# A minibinder against a Nitrososphaerota PUA domain-containing protein

The target is a PUA domain-containing protein from the archaeal group Nitrososphaerota, and the sequence used may be a single domain of it. The binding site takes in an exposed strand, the loops at either end of it and neighbouring nonpolar residues.

Target sequence: MNYLYGEDIDKLFDKREIRYELSNNTNRLRFIYVDDKLFATIRANGTYALTIHGANILIDYPDYMRNCVMIKNDIEQFIRVGGSVFNKHIIDAGKNVLPDSEAIIVNENKKVIGVGKALTSNDIMKKSNKGAAIKVRHI

Starting binder, 68 residues: QKIKTFKIKLPDDGKSGKYYDVEVSYDPKDDKLTITIKNPKNLVIIFNPAKLFESNGLFKKLKELLLQ

Modelled complex:
């Protein structure tokens, strides 16, 4: 991951401890912890699901917007209580945001609101005023 | 519980030539394997799921070395 994880990734983990936990049933990576807090789970199909802890670590990178969706501040409270994210709510979406990708939802101050699965592409999110954009998993 | 630290080159860091201290722990109570890397400098393993699957071979080898 050249643009998101270049030299800045060394800075993120210079002071951190990463722990991998493998499933004894499949001998496959299942959990990633950073500083003893769950960072992500690895699904059977190889995709990963971020925690809020993981999202907060990742947004400290200079180019974190490539995996982020920025929403309008005036709808932030709606999302925080379980509201859906629709294309019309989105100010900007990073180029790595594609259908089924893990997306980090941020407000206009670049603070993490939640994480979830993108339902549409970043291009549609920026151009459409109709339809759901993200199935939110954690707030 | 068995715990050993190995000094290894990570597969995704072959150009750097750096060795990492990797702690491998097996808990027979849960049949659980954990692998801990402190202060890593190459994190491709974490942020690229395809690379994570390639790293499963390394993790299996570390388990074998721990339990021999």
């Amino acid at each position: 991951m050249n643009y998101l994880y270049g030299e800045d990734i060394d800075k993120l983990f210079d002071k951190r401890e990463i722990r991998y936990e493998l499933s004894n049933n499949t001998n496959r990576l299942r959990f990633i912890y950073v500083d003893d807090k769950l960072f992500a789970t690895i699904r059977a199909n190889g995709t990963y699901a971020l925690t809020i802890h993981g999202a907060n670590i990742l947004i400290d990178y200079p180019d974190y917007m490539r995996n982020c969706v920025m929403i309008k501040n005036d709808i932030e409270q709606f999302i925080r209580v379980g509201g859906s994210v629709f294309n019309k709510h989105i100010i900007d979406a990073g180029k790595n945001v594609l259908p089924d990708s893990e997306a980090i939802i941020v407000n206009e101050n670049k603070k993490v609101i939640g994480v979830g699965k993108a339902l549409t592409s970043n291009d549609i999110m920026k151009k459409s005023n109709k339809g759901a954009a993200i199935k939110v998993r954690h707030i | 519980q068995k715990i050993k630290t190995f000094k290894i080159k990570l597969p995704d860091d072959g150009k750097s030539g750096k060795y990492y201290d990797v702690e491998v722990s097996y808990d027979p109570k849960d049949d659980k394997l954990t692998i801990t890397i402190k202060n890593p400098k190459n994190l491709v393993i974490i942020f690229n799921p395809a690379k994570l699957f390639e790293s499963n071979g390394l993790f299996k080898k570390l388990k074998e070395l721990l339990l021999q």

All structures and binding effects described here come from computation, not from experiment. Each variant is built on the parent, the best design up to that point, and compared with it.

## The pairing strand and the loop after it

The binder's third strand pairs with target residues R16 to L22, then leads into a loop and a helix that also touch the target.

The predicted affinity of the L33->T variant, set against the starting design, comes out far ahead. Threonine keeps leucine's backbone hydrogen bonding and side-chain contact with target L22. Binder I35 now reaches that residue too, and binder N39 bonds to the backbone of target K15, while binder F47 leaves target Y61. Threonine's beta-branched side chain suits strands and may steady the pairing. This variant becomes the parent.

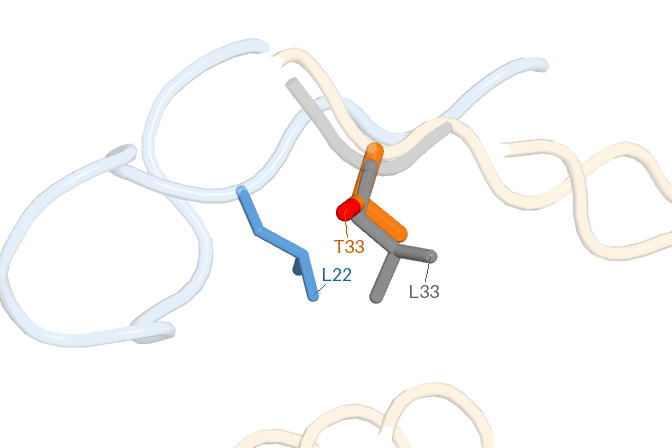
L33->T beside target L22, with the old side chain in gray, the new one in orange and target residues in blue. These views use one predicted model apiece and draw its polar contacts as dashes; only those that persist from model to model count as bonds in the text.

According to the prediction, V44->L makes the binder better at holding the target. Valine in this loop position has no lasting contact, whereas leucine rests against target F13 and F39. Its extra length probably brings it within reach of these rings. Binder K60 loses touch with target N27. The mutation is carried forward.

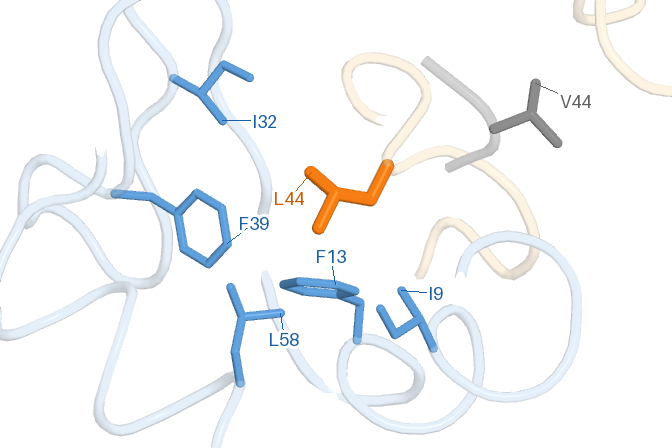
V44->L with target I9, F13, I32, F39 and L58, the old binder laid onto the new pose.

## Helix position 59 and the strand's side chains

For the binder in complex with the target, F59->Y is predicted to be a strongly affinity-reducing change. The phenylalanine lies against target Y20 and L22. Tyrosine keeps L22 but leaves Y20, and hydrogen-bonds to target N24 and N27. The pose shifts, and binder T33, F47 and L52 lose contacts with target L22, Y48 and G46, respectively. The new polar bonds apparently do not repay the lost packing, and F59 stays.

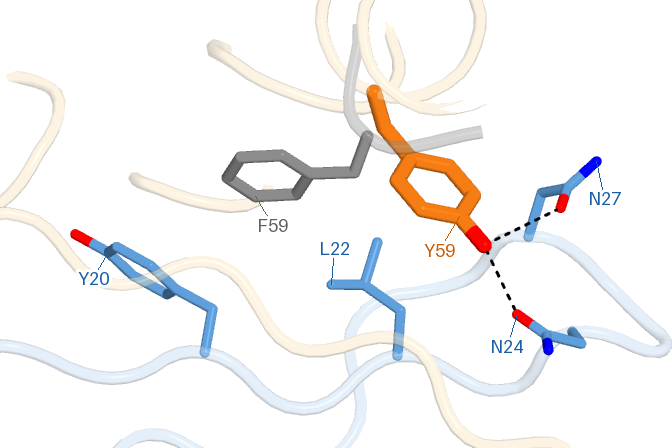
F59->Y with target Y20, L22, N24 and N27.

The likely effect of T34->Y is that binding gets neither stronger nor weaker. Both side chains lie against target R19 and E21, so the ring finds no new partner. The pose moves, with gains around the binder's loop and losses that include binder I35 on target L22. These may cancel out, and the parent keeps T34.

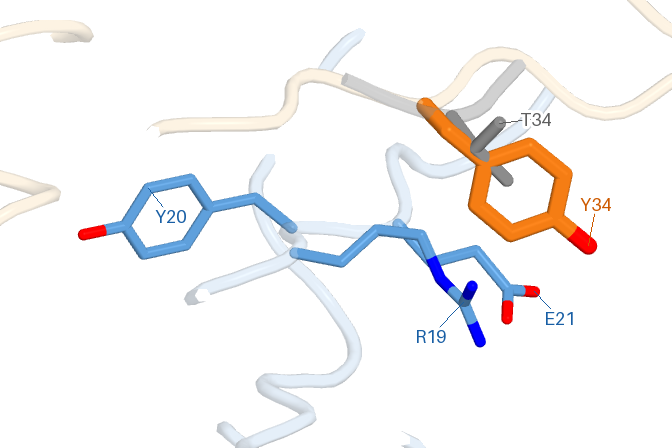
T34->Y with target R19, Y20 and E21.

The modelled affinity of the F59->I variant comes out behind the parent's. Isoleucine touches target L22, N27 and L29 but, like tyrosine, gives up Y20. The pose shifts, separating binder F47, L52 and N56 from target Y48, G46 and R28. Being nonpolar seems insufficient here: phenylalanine's shape may be what spans target Y20 and L22. The mutation is dropped.

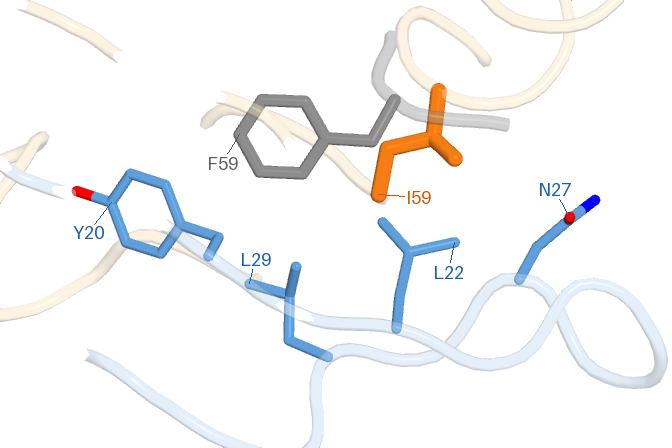
F59->I with target Y20, L22, N27 and L29.

In the prediction, K38->V makes the binder much worse at holding the target. Lysine and valine both only graze target R16 and E17, so the local contacts do not explain the size of the loss. Removing a positive charge near E17 may contribute. The pose also shifts, and binder F47, L52 and N56 lose the same partners as with F59->I. K38 is retained.

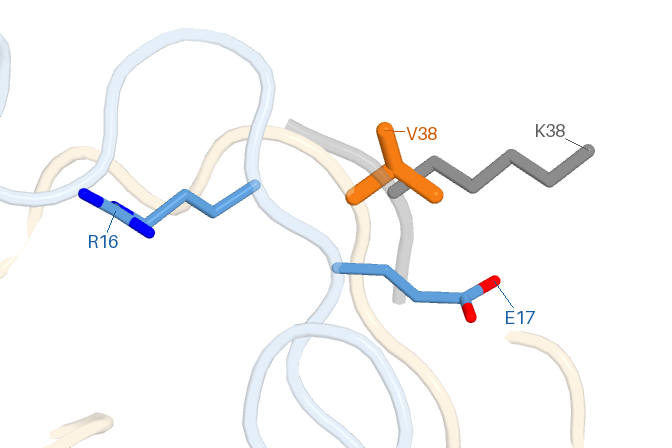
K38->V with target R16 and E17.

## Around the strand-loop junction

D31->A + L43->Y + L44->G + K60->A is computed to reduce affinity sharply. Binder A31 still touches target N24, and A60 loses only a marginal contact with target N27. In the loop, Y43 gives up a backbone hydrogen bond to target Y20 and just brushes target F13, while G44 has no side chain to meet target F13 and F39. The pose shifts. The loop changes are plausible causes, but their effects cannot be separated from the rest, and none of the mutations is kept.

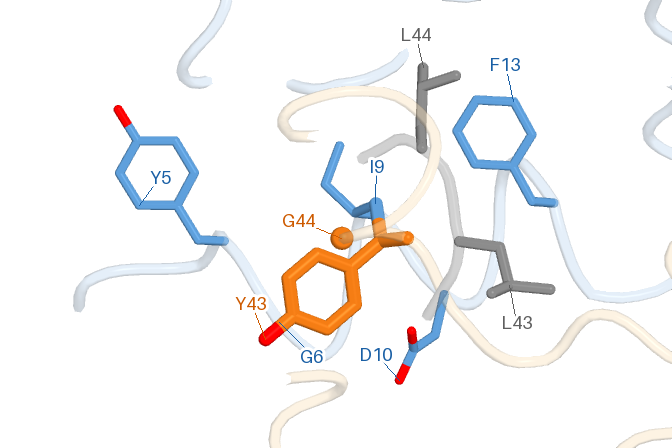
L43->Y + L44->G with target Y5, G6, I9, D10 and F13, the old binder laid onto the new pose.

The expected effect of P40->V is that binding gets stronger. Valine preserves proline's contact with target I18 and adds a backbone hydrogen bond with target R16. Proline lacks a backbone NH, so replacing it probably lets the strand pairing extend. The pose adjusts, and binder K41 now engages target D10, K15 and Y61, although binder L52 leaves target G46. This variant is the new parent.

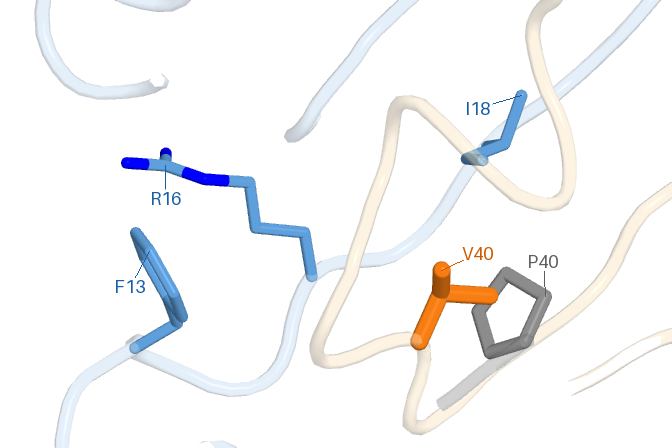
P40->V with target F13, R16 and I18.

Set against that parent, the N39->S variant comes out behind in predicted affinity. Serine keeps the backbone pairing with target R16 but loses asparagine's contact with target K15, and binder K41 lets go of target D10. The longer asparagine may help hold this end of the strand in place, and it stays.

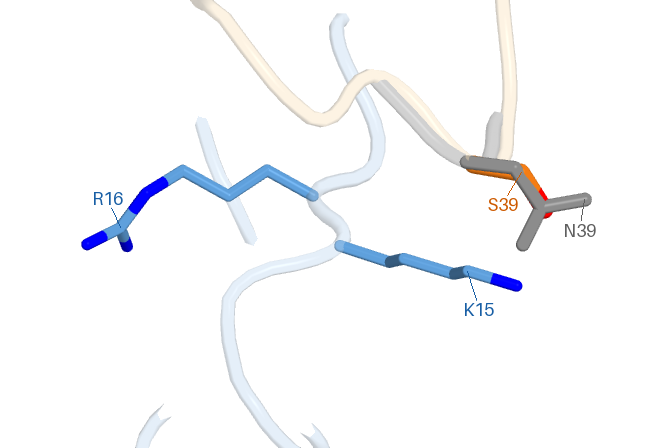
N39->S with target K15 and R16.

## The helix and loop contacts

According to the prediction, F53->L makes the binder no better or worse at holding the target. Either side chain touches target G46, which suggests that this helix position does not need a ring. Binder K41 loses its bond to the backbone of target D10 and its contact with target K15, at no evident cost. The parent is unchanged.

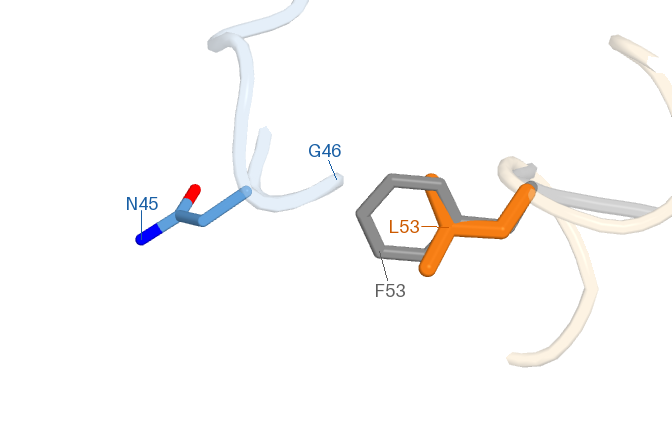
F53->L with target N45 and G46.

T36->E + L44->I + F47->L + F59->A is modelled as an affinity-reducing change. Binder E36 puts a negative charge next to target E17. Binder I44 loses target Y61 and Y64, which are leucine's partners in the current pose. Binder L47 touches target Y48 in place of I32, F39 and L58, and A59 keeps target L22 but not Y20. The pose shifts as well. Charge repulsion and thinner nonpolar packing could both contribute, and the set is discarded.

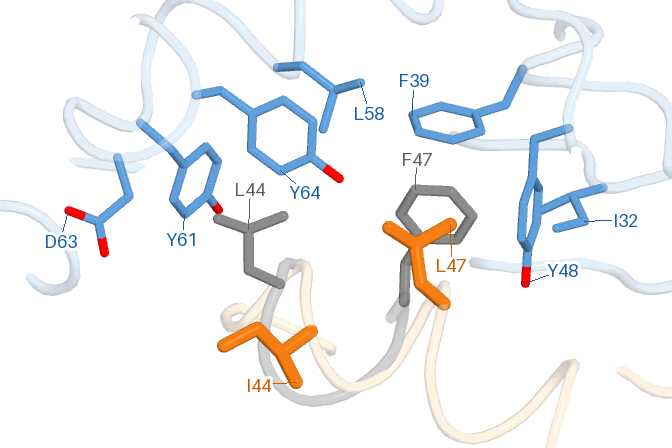
F47->L + L44->I with target I32, F39, Y48, L58, Y61, D63 and Y64.

The likely effect of D31->E + K41->R + F53->M + F59->Y is that binding gets much weaker. Binder E31 gains hydrogen bonds with target N24 and N25. Binder R41 bonds to the backbone of target D10 and F13, but loses target Y61 and brings its charge close to target K15. Binder M53 has no stable contact, and Y59 touches target N27 instead of Y20 and L22. F59->Y is a likely contributor, since it fares badly alone on an earlier parent. None of these mutations is carried forward.

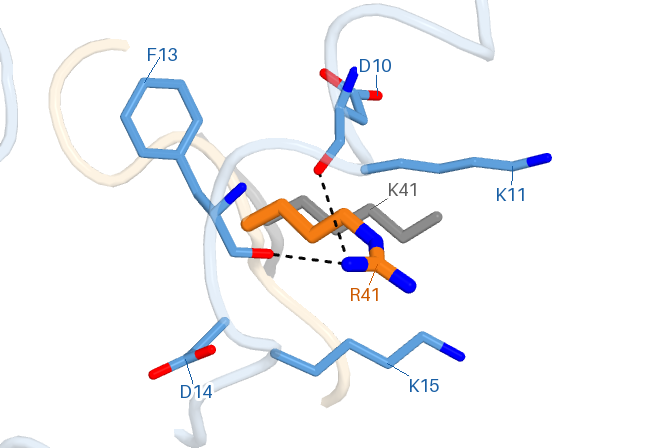
K41->R with target D10, K11, F13, D14 and K15.

The computed affinity of the L43->I + I46->A + F53->L + K63->R variant comes out ahead of the parent's. Binder I43 keeps leucine's contacts with target I18, V34, F39 and Y61 and adds I57. Binder A46 still touches target I18 and gains a backbone hydrogen bond to target Y20. Binder L53 loses target G46, while R63 keeps the hydrogen bond to target N27 and also reaches target L22. A closer fit of the loop or helix may explain the gain. Only F53->L has been tried alone, with a neutral result, so no single mutation can take the credit. The whole set enters the parent.

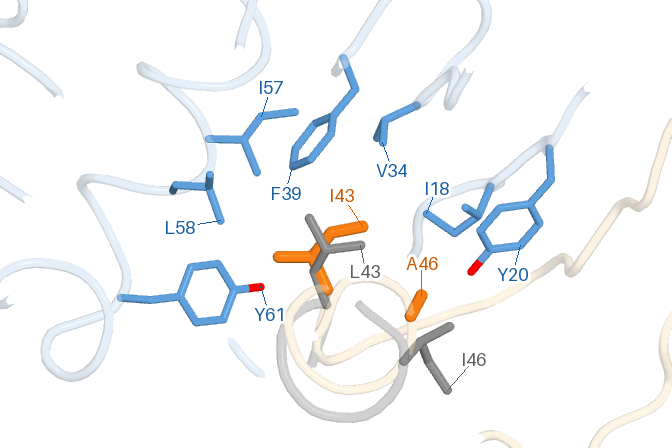
L43->I + I46->A with target I18, Y20, V34, F39, I57, L58 and Y61.

## The strand and loop near target I18 and Y20

I37->H is predicted to make the binder far worse at holding the target. Histidine keeps the backbone pairing with target I18 and the contact with target Y20, and adds packing against the former and a hydrogen bond to the latter. Further along, however, binder N39 and V40 both lose their backbone bonds with target R16, and V40 leaves target I18. The polar ring probably fits poorly here and disrupts the end of the strand. I37 stays.

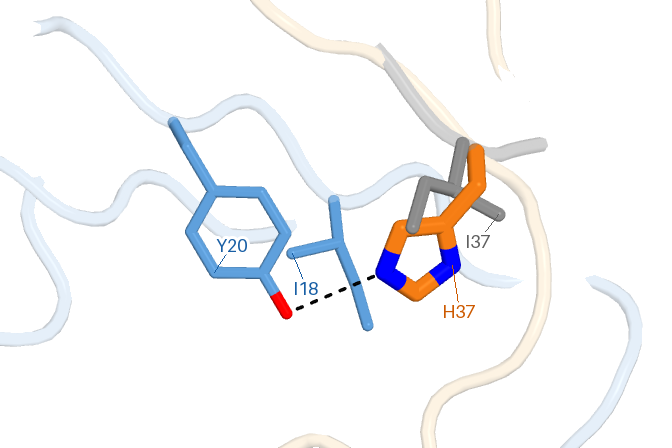
I37->H with target I18 and Y20.

In the modelled complex, I35->V + V40->S + A46->S + L52->E is a strongly affinity-reducing change. The variant cannot be placed reliably on the target, so its contacts are unknown. In the parent, binder I35 lies against target Y20 and L22, V40 and A46 against target I18, and L52 against target I42 and Y48. Making these side chains smaller or polar together plausibly weakens several nonpolar contacts at once. The parent is retained.

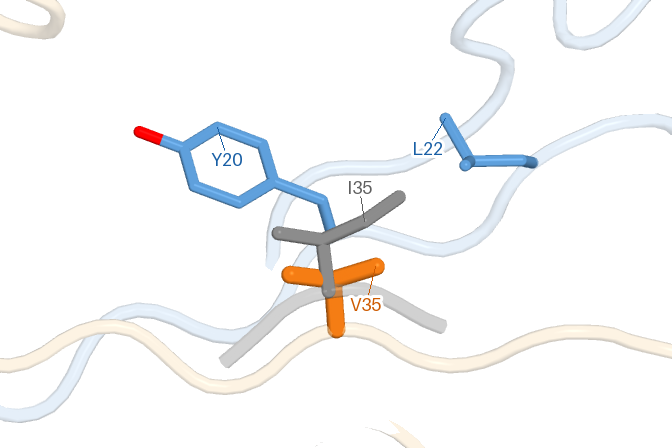
I35->V with target Y20 and L22.

The expected effect of K32->R + K38->E + L44->Q + A46->F is that binding gets much weaker. Binder R32 gains a salt bridge with target E21, and F46 spreads from target I18 to F13, I32, V34 and F39. Against that, binder E38 sits near the like charge of target E17, and Q44 loses target Y61. Binder I43, P49 and N56 also lose contacts. Repulsion, the polar residue at 44 or crowding by the new ring could each be responsible, and the set is dropped.

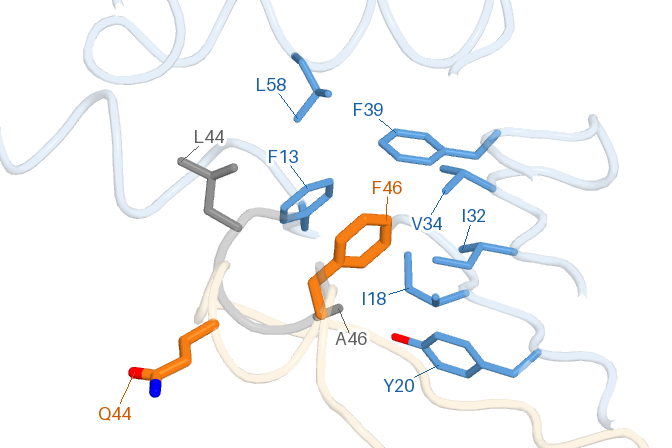
A46->F + L44->Q with target F13, I18, Y20, I32, V34, F39 and L58.

## The interface as a whole

The best design carries L33->T + P40->V + L43->I + V44->L + I46->A + F53->L + K63->R. Its predicted binding is far stronger than that of the starting design, and its interface is modelled with confidence.

Final binder: QKIKTFKIKLPDDGKSGKYYDVEVSYDPKDDKTTITIKNVKNILIAFNPAKLLESNGLFKKLRELLLQ

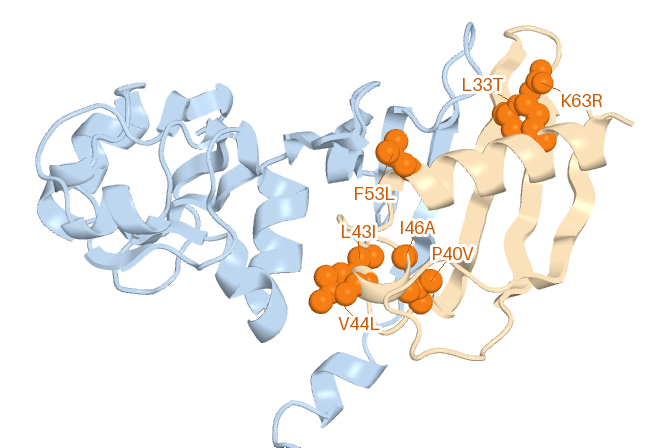
The final complex, with the target in pale blue, the binder in pale orange and side chains that differ from the start as orange spheres.

The predictions favor a binder strand that pairs with the target from R16 to L22. Beta-branched residues suit it: threonine at binder position 33, isoleucine at 35 and 37, and valine rather than proline at 40. Asparagine is preferred to serine at 39 and lysine to valine at 38, while 34 accepts threonine or tyrosine.

Beyond the strand, the target favors nonpolar side chains. Binder I43, L44 and F47 together cover a patch that includes target V34, F39, L58 and Y61, and binder L52 meets target I42 and Y48. Position 59 does best with phenylalanine, lying against target Y20 and L22, whereas 53 tolerates leucine. Binder I43, A46 and R63 are supported only as part of a group.

The predictions argue against histidine at binder position 37 and tyrosine or isoleucine at 59. Acidic residues near target E17, and glycine or glutamine at binder position 44, also look unfavorable, although they appear only in combined variants. Extra hydrogen bonds and salt bridges give no net predicted gain in variants that also lose strand pairing or nonpolar packing.